Student: The target is an AraC-type arabinose-binding/dimerisation domain-containing protein from the DPANN group, and the binder is an 82-residue minibinder.
Target sequence: MELTKPLLIKRTDTNKIKTSSGEFLEYISWKQCKDLAVGIGVHNKRFPNEGYLVSKKVNEIVMLLKGKGSIVVNINNKEERLVLEPEAIAFIPKNVPFYFDPDPSMEILSSTGPAWFPKQQSGLDYKRKESGRMIL
Starting binder sequence: MKVTEEQKKEIAEKLAKVKAKSGAEKIEINFYGNDILAELDNGYKIYAGKPDNIQKIVKEFKELLDEYEEELEEEEEEEEAA

Modelled complex:
Amino acid sequence: MELTKPLLIKRTDTNKIKTSSGEFLEYISWKQCKDLAVGIGVHNKRFPNEGYLVSKKVNEIVMLLKGKGSIVVNINNKEERLVLEPEAIAFIPKNVPFYFDPDPSMEILSSTGPAWFPKQQSGLDYKRKESGRMIL
Amino acid sequence: MKVTEEQKKEIAEKLAKVKAKSGAEKIEINFYGNDILAELDNGYKIYAGKPDNIQKIVKEFKELLDEYEEELEEEEEEEEAA
Repeated sequence: MELTKPLLIKRTDTNKIKTSSGEFLEYISWKQCKDLAVGIGVHNKRFPNEGYLVSKKVNEIVMLLKGKGSIVVNINNKEERLVLEPEAIAFIPKNVPFYFDPDPSMEILSSTGPAWFPKQQSGLDYKRKESGRMIL
Repeated sequence: MKVTEEQKKEIAEKLAKVKAKSGAEKIEINFYGNDILAELDNGYKIYAGKPDNIQKIVKEFKELLDEYEEELEEEEEEEEAA
């Protein structure tokens, strides 16, 4: 449902997404607002486990909330480490590969414009009708 | 390489256990080629995705389901002990 009124969203009201590194707390999703997504990433190890995330349609900002860690970006086949500090904002443009590297764990605020969805980040090139869907 | 029908059946089996233990009435699972996303009707989600290998993503997703099932079992034990 699209958000049309101002509201306060508490951590306890978020949808949790379990991931290999921990979880992501979804404050604002694509289904609620197409112009931005907002959430908190809880990372207790590298995310993704290997390789990089690459967003094709969205720019992302990240701010460290708790713990320690970095964002590692790959530009022209060379890795650069953005060591996160309190109140600093990391900006990750679309088409730049990156991964989250906690030391040993971190909580980060993440926001994208426009809102991201797994298909956008996974880089799917084939038509959606070839994907599987099940309801249990 | 794609998610095979056998892999989808195994995932559905694990999700049936999760459904029963979580109390969810419905779980929607989408296979997006390089991503797998399950959404429980209470808003909880389980996600695995990497850019480079769907077979590794299937393995990761099955591990996440096993981990979640264990978490649900621990919650039941704590509730019974209280």
All structures and outcomes here are computed by a structure prediction model; no experiment has tested them. The starting design is the first parent. Hypothetically, would P51D, in a binder loop, make this binder worse at binding the target or better?

Tutor: Worse, by prediction. In the parent, the binder's P51 has no lasting contact with the target, so there is little to lose at that spot. With D51 the model no longer settles on a reliable placement for the binder. The contacts don't explain why. The parent keeps P51.

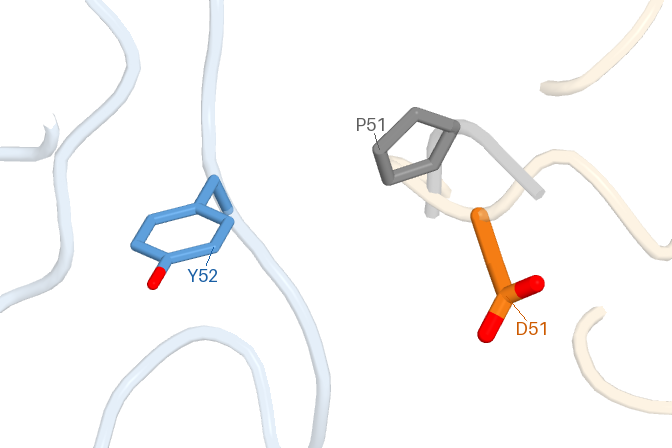
Close-up of P51D, with the old side chain in gray, the new one in orange and the target's Y52 in blue. Here and below, any dashes link polar atoms that lie close in one sampled model; the text counts only contacts that most of the models share.

Student: Should G33A+D35E+E67R be considered a gain-of-binding variant? G33 is in a loop, D35 in strand 2 and E67 in helix 2.

Tutor: No, it is predicted to lose binding. In the parent, the binder's G33 only grazes the target's L124, D35 hydrogen-bonds to the target's S122, and E67 forms a salt bridge with the target's K18. The mutant has no dependable pose, so none of these contacts can be counted on. E67R puts a positive charge where a negative one faced a lysine, which probably hurts, but three replacements came together and the loss can't be assigned to one. The parent is unchanged.

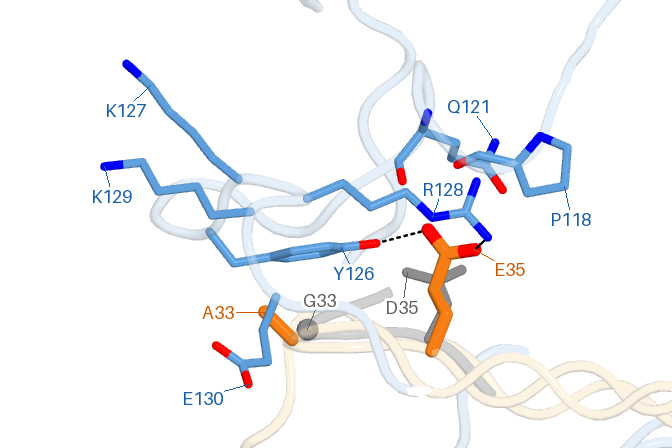
Close-up of G33A and D35E, with the target's P118, Q121, Y126, K127, R128, K129 and E130.

Student: Is the E67D variant predicted to bind the target more strongly? That is helix 2 again, with the negative charge kept.

Tutor: No, it appears to bind more weakly, as modelled. E67 pairs with the target's K18 in the parent, and the mutant gives no trustworthy pose in which D67 does the same. Aspartate carries the same charge on a shorter side chain, so reach may be the problem. This replacement stands alone, so the predicted loss belongs to it. E67 stays.

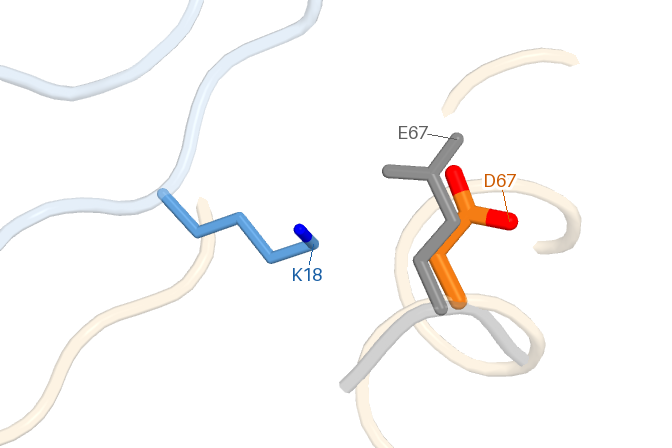
Close-up of E67D, with the target's K18.

Student: Hypothetically, would A12S+E25N+L64M make this binder worse at binding the target or better? A12 is in helix 1, E25 in a loop and L64 in helix 2.

Tutor: Worse, the model predicts. In the parent, the binder's A12 lightly touches the target's M134 and L136, E25 lightly touches L136, and L64 rests against the target's K18 and T19. The mutant's placement is too uncertain to show what replaces those contacts. S12 is more polar than alanine beside two greasy target residues, which may not help, but the three changes can't be separated. None is carried forward.

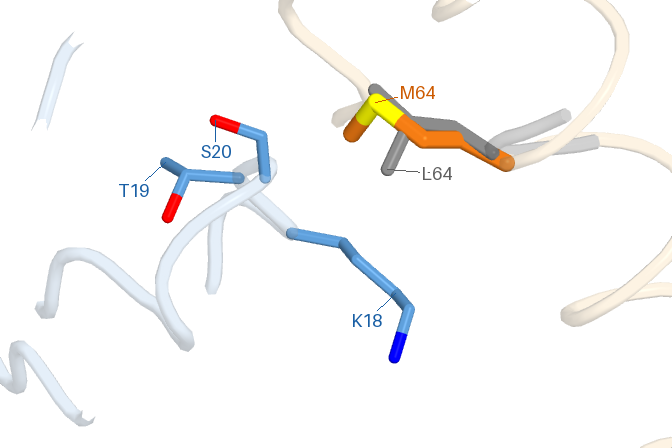
Close-up of L64M, with the target's K18, T19 and S20.

Student: Should E39P, in strand 2, be considered a gain-of-binding variant?

Tutor: No, it is predicted to lose binding. The binder's E39 makes a salt bridge with the target's K31 in the parent. Proline has no charge to offer that lysine, which is a likely reason for the loss, and the model finds no convincing pose for the mutant. The parent keeps E39.

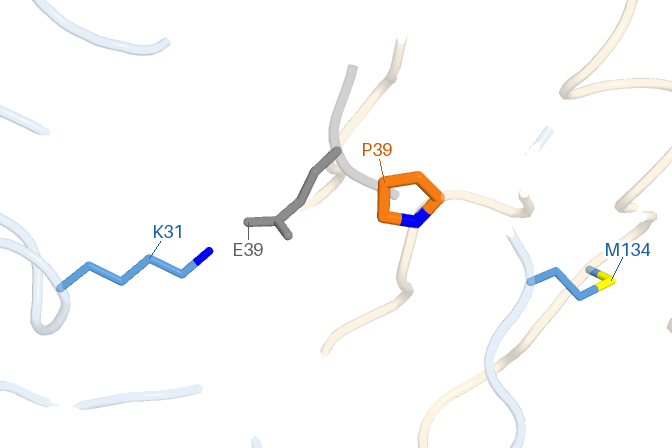
Close-up of E39P, the variant laid onto the earlier design's pose, with the target's K31 and M134.

Student: Is the F31M+G33M+L64N variant predicted to bind the target more strongly? F31 is in strand 1, G33 in the loop after it and L64 in helix 2.

Tutor: No, it appears to bind more weakly in the prediction. F31 does two jobs in the parent: its backbone hydrogen-bonds with the backbone of the target's G132, and its ring lies against G132 and M134. G33 just brushes L124, while L64 covers K18 and T19. In the mutant the pose is unreliable. L64N swaps a greasy side chain for a polar one, a plausible cost, though the shared result doesn't single it out. All three original residues remain.

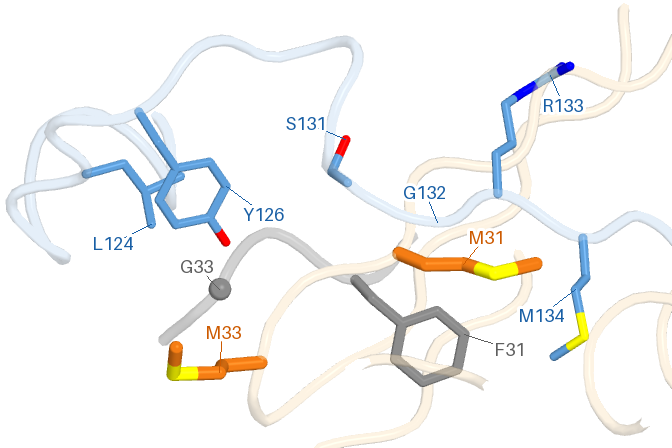
Close-up of F31M and G33M, the variant laid onto the earlier design's pose, with the target's L124, Y126, S131, G132, R133 and M134.

Student: Hypothetically, would K45Y, in strand 3, make this binder worse at binding the target or better?

Tutor: Worse, as predicted. K45 is busy in the parent: its backbone hydrogen-bonds with the backbones of the target's K16 and K18, its side chain lies against I17, and its charge pairs with E26. Tyrosine is neutral and can't form that salt bridge, which probably matters. The mutant's pose is too doubtful to say which other contacts survive. K45 stays.

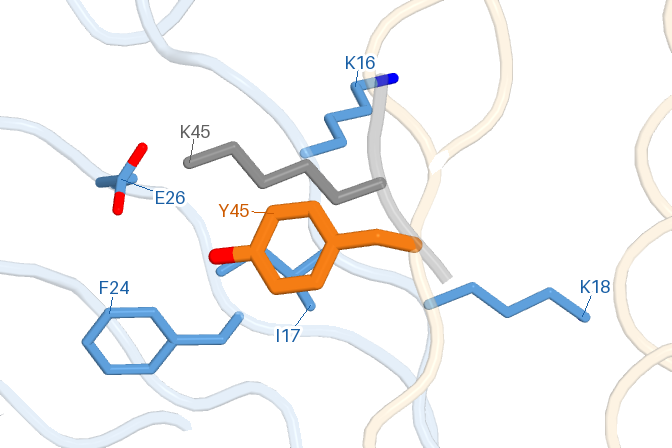
Close-up of K45Y, the variant laid onto the earlier design's pose, with the target's K16, I17, K18, F24 and E26.

Student: Should E60L, in helix 2, be considered a gain-of-binding variant?

Tutor: Yes, it is predicted to gain binding. In the parent, the binder's E60 sits against the target's S20 and hydrogen-bonds to N49. L60 keeps the S20 contact and gives up the hydrogen bond, so the listed contacts don't explain the improvement. The mutant becomes the new parent, now with L60.

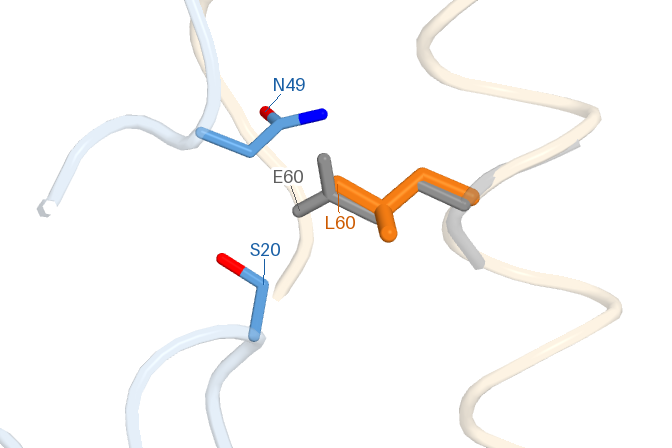
Close-up of E60L, with the target's S20 and N49.

Student: On that parent, is the N30D+K50P+P51S variant predicted to bind the target more strongly? N30 is in strand 1; K50 and P51 are neighbors in a loop.

Tutor: Yes, it appears to bind much more strongly, by prediction. N30 only grazes the target's E130, G132 and R133, whereas D30 forms a salt bridge with R133. P50 keeps the contacts K50 had with P48 and L53. S51 still touches E50 lightly, as P51 did, but no longer reaches N49. Elsewhere, the binder's K8 in helix 1 now rests against M134. Placing a negative charge by an arginine is the clearest plausible gain, but the three replacements aren't tested separately. All three join L60 in the new parent.

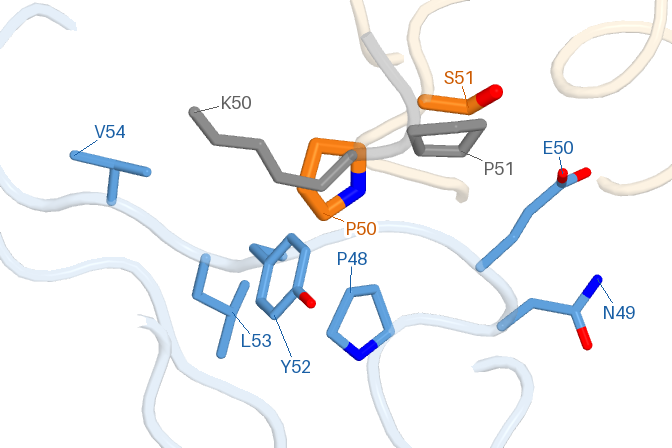
Close-up of K50P and P51S, with the target's P48, N49, E50, Y52, L53 and V54.

Student: Hypothetically, would K2E+Y44E+L60E make this binder worse at binding the target or better? K2 is in a loop near the start of the chain, Y44 in strand 3, and L60E restores the original glutamate in helix 2.

Tutor: Neither better nor worse, the model predicts. K2 has a salt bridge with the target's E130, and E2 loses it, as expected when two negative charges meet. Y44 covers K16 and K18, while E44 only brushes K16. E60, in turn, regains hydrogen bonds to S20 and N49 while still resting on S20. Gains and losses may offset each other, though the combined result can't prove it. The parent keeps K2, Y44 and L60.

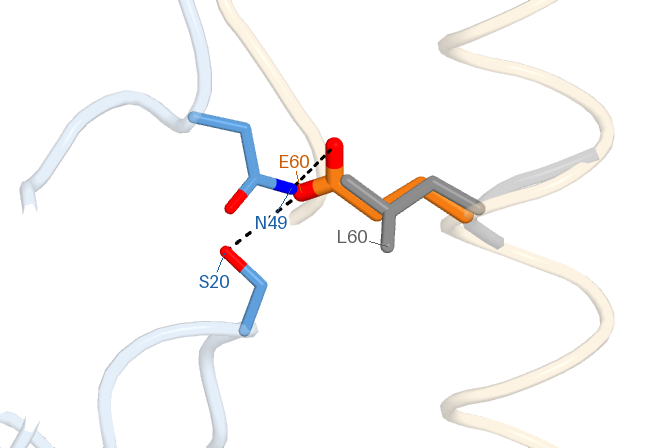
Close-up of L60E, with the target's S20 and N49.

Student: Should K45S be considered a gain-of-binding variant? This is the strand 3 lysine again.

Tutor: No, it is predicted to lose binding, and by a wide margin. This time the pose is clear enough to read. S45 keeps the backbone hydrogen bonds with K16 and K18 and still touches I17, but the salt bridge with the target's E26 is gone. Two contacts elsewhere also vanish: K8 with M134, and Y68 with K18. The missing positive charge is the likeliest direct cause. K45 remains in the parent.

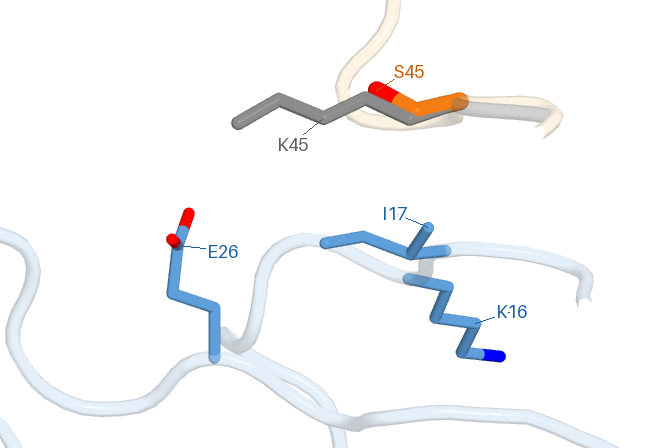
Close-up of K45S, with the target's K16, I17 and E26.

Student: Is the K19R+I29F+Y44H variant predicted to bind the target more strongly? K19 is in helix 1, I29 in strand 1 and Y44 in strand 3.

Tutor: No, it appears to bind much more weakly in the prediction. K19 rests against the target's L136, and R19 only skims it. I29 touches both M134 and L136 and shares a backbone hydrogen bond with M134; F29 is left with just the M134 packing. H44 merely grazes K16, where Y44 covered K16 and K18. The thinner greasy contact with L136 may be costly, but no single replacement can be blamed. The parent stands.

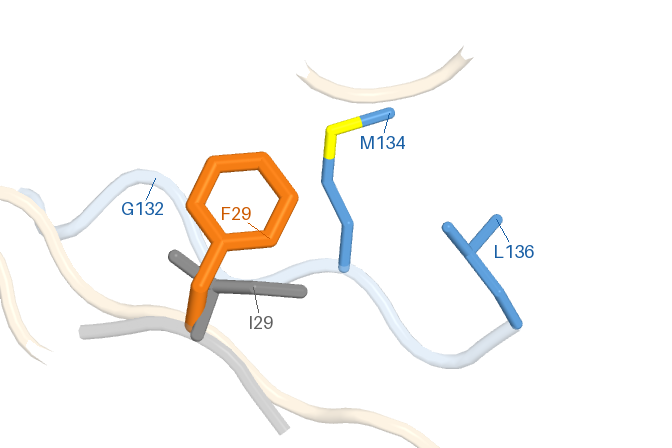
Close-up of I29F, with the target's G132, M134 and L136.

Student: Hypothetically, would G43Y+K45I+K56Y make this binder worse at binding the target or better? G43 and K45 are in strand 3, K56 in helix 2.

Tutor: Much worse, as predicted. Y43 gains a contact with the target's N15. Against that, I45 loses the salt bridge with E26, the touch on I17 and the backbone bond with K16, keeping only the one with K18. Y56 skims N49 instead of pairing with E50. I29 also loses L136, and Y44 loses K16 and K18. Uncharged side chains at 45 and 56 can't answer the target's two glutamates, a probable part of the loss. Nothing is carried forward.

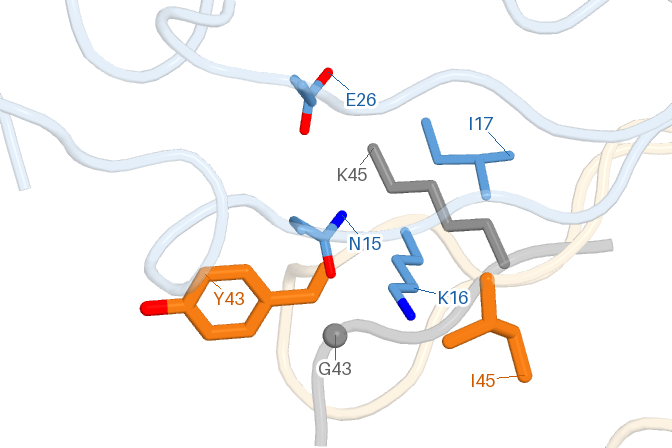
Close-up of G43Y and K45I, with the target's N15, K16, I17 and E26.

Student: Should Y68N, in helix 2, be considered a gain-of-binding variant?

Tutor: No, it is predicted to lose binding heavily. Y68 lies against the target's K18 in the parent. Asparagine is smaller and has no aromatic ring, so it probably covers that lysine less well, and the model can't place the mutant with any certainty. As a lone replacement, it carries the whole predicted loss. Y68 stays.

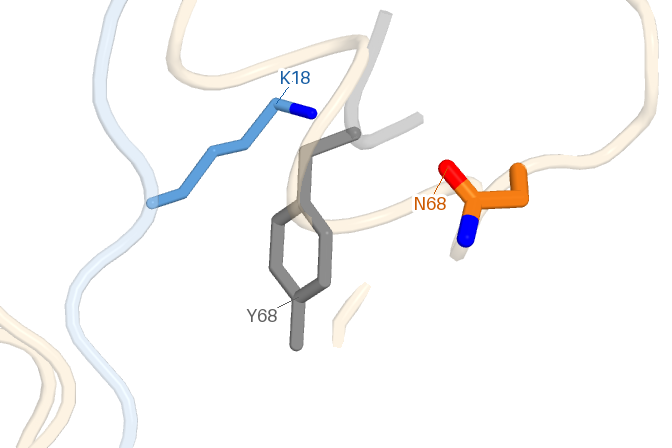
Close-up of Y68N, the variant laid onto the earlier design's pose, with the target's K18.

Student: Is the K26Q+K56V+L64E variant predicted to bind the target more strongly? K26 is in a loop; K56 and L64 are in helix 2.

Tutor: No, it appears to bind much more weakly, by the model's estimate. In the parent, K26 rests against the target's I135, K56 forms a salt bridge with E50, and L64 covers K18 and T19. No firm pose emerges for the mutant. Valine can't pair with E50, which may contribute, but the three effects are tangled together. The parent keeps all three residues.

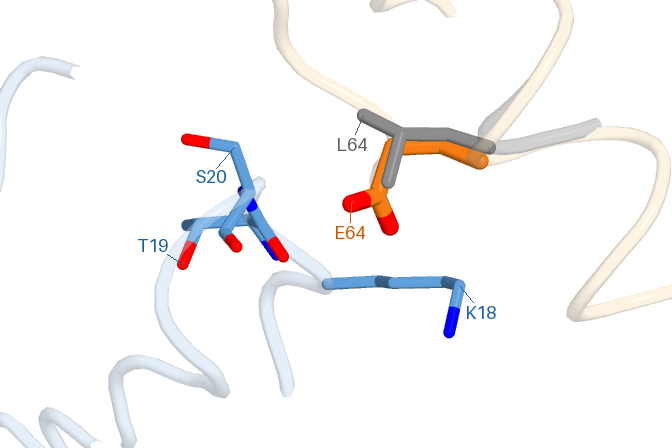
Close-up of L64E, the variant laid onto the earlier design's pose, with the target's K18, T19 and S20.

Student: Hypothetically, would D30Y+K45Y+G49S make this binder worse at binding the target or better? D30 is in strand 1, K45 in strand 3 and G49 in a loop.

Tutor: Much worse, the prediction says. D30 pairs with the target's R133, K45 pairs with E26, and G49 only grazes F47 and P48. Two tyrosines would remove both charges, a likely handicap, and the mutant has no pose worth reading. K45Y alone also ranks worse on the starting design, but the share due to D30Y or G49S is unknown. The parent is unchanged.

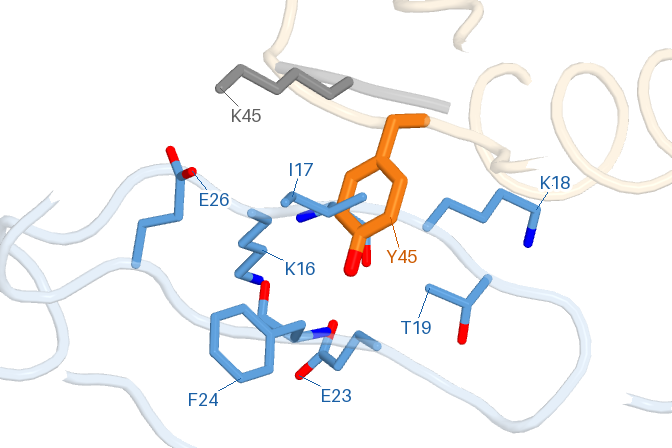
Close-up of K45Y, the variant laid onto the earlier design's pose, with the target's K16, I17, K18, T19, E23, F24 and E26.

Student: Should N34D+K56N+L60E be considered a gain-of-binding variant? N34 is in a loop; positions 56 and 60 are in helix 2.

Tutor: Yes, it is predicted to gain binding. D34 lightly touches the target's Q121 and S122, where N34 has no steady contact. N56 trades the salt bridge with E50 for a hydrogen bond and closer packing against the same residue. E60 keeps its place against S20 and adds hydrogen bonds to S20 and N49. Polar side chains facing polar target residues may explain the gain, but the replacements aren't separated. The new parent carries D34, N56 and E60, alongside D30, P50 and S51.

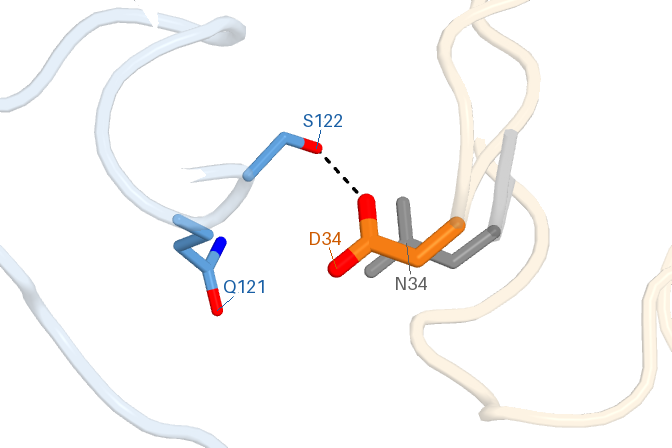
Close-up of N34D, with the target's Q121 and S122.

Student: Now that the parent has changed, is the D30Y+K45Y+G49S variant predicted to bind the target more strongly?

Tutor: No, it appears to bind much more weakly, again by prediction. D30 still pairs with the target's R133, though it also sits near E130, a like charge. K45 still holds E26, and G49 still just brushes F47 and P48. Losing the two salt bridges is again the likely trouble, and again no pose can be relied on. The newer background doesn't rescue this combination, so the parent stays.

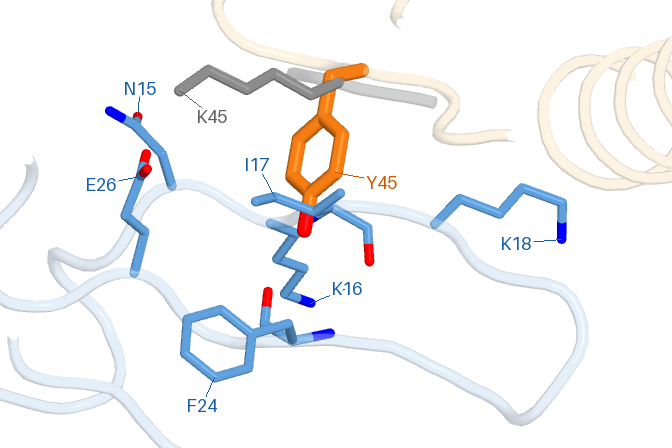
Close-up of K45Y, the variant laid onto the earlier design's pose, with the target's N15, K16, I17, K18, F24 and E26.

Student: Which design is the overall best, then?

Tutor: The current parent, predicted to be far better than the start. It differs by N30D, N34D, K50P, P51S and K56N; position 60 is back to its original glutamate.
Final binder sequence: MKVTEEQKKEIAEKLAKVKAKSGAEKIEIDFYGDDILAELDNGYKIYAGPSDNIQNIVKEFKELLDEYEEELEEEEEEEEAA

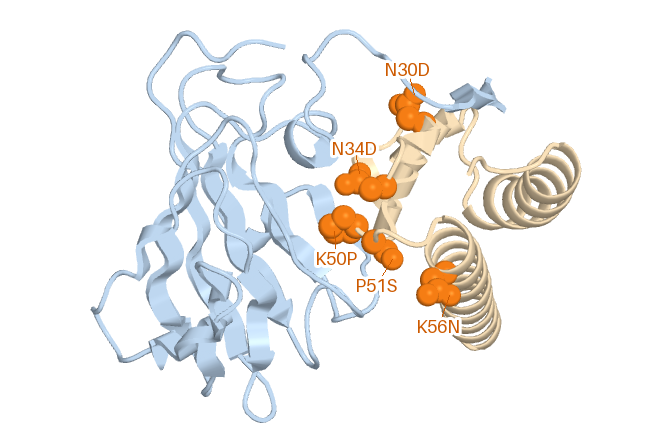
The whole final complex, with the target in pale blue, the binder in pale orange and the side chains that differ from the start as orange spheres.

Student: So what does this target want from a binder?

Tutor: The predictions favor matching its charges first. The target's E26 wants a positive side chain, and K45 supplies it: serine or tyrosine there ranks worse alone, and isoleucine does so in a group. The target's K18 wants a full-length glutamate at 67, since even aspartate ranks worse, and an aromatic at 68. K31 wants the acid at 39, where proline fails. R133 seems to suit D30, though that residue is only ever tested in company.

The target's M134, I135 and L136 form a greasier stretch. There the best design uses L15, I29 and F31, plus the packing of K8, K19 and K26. Changes at 19, 26, 29 and 31 appear only in groups that rank worse, so keeping those residues is sensible but not proven. The same goes for L64 against K18 and T19.

Around the target's S20, N49 and E50, small or polar side chains look suitable: N56, E60 and S51. Position 60 is less strict, because leucine improves the starting design and glutamate returns in a later gain. Position 44 is also uncertain: glutamate there is part of a neutral mutant, histidine part of a much worse one.

What to avoid, then, is removing the charge at 45, shortening or reversing the one at 67, putting proline at 39, or trading Y68 for a small polar residue. P51D also ranks worse, even though the contacts don't say why, while serine at 51 belongs to a group that gains.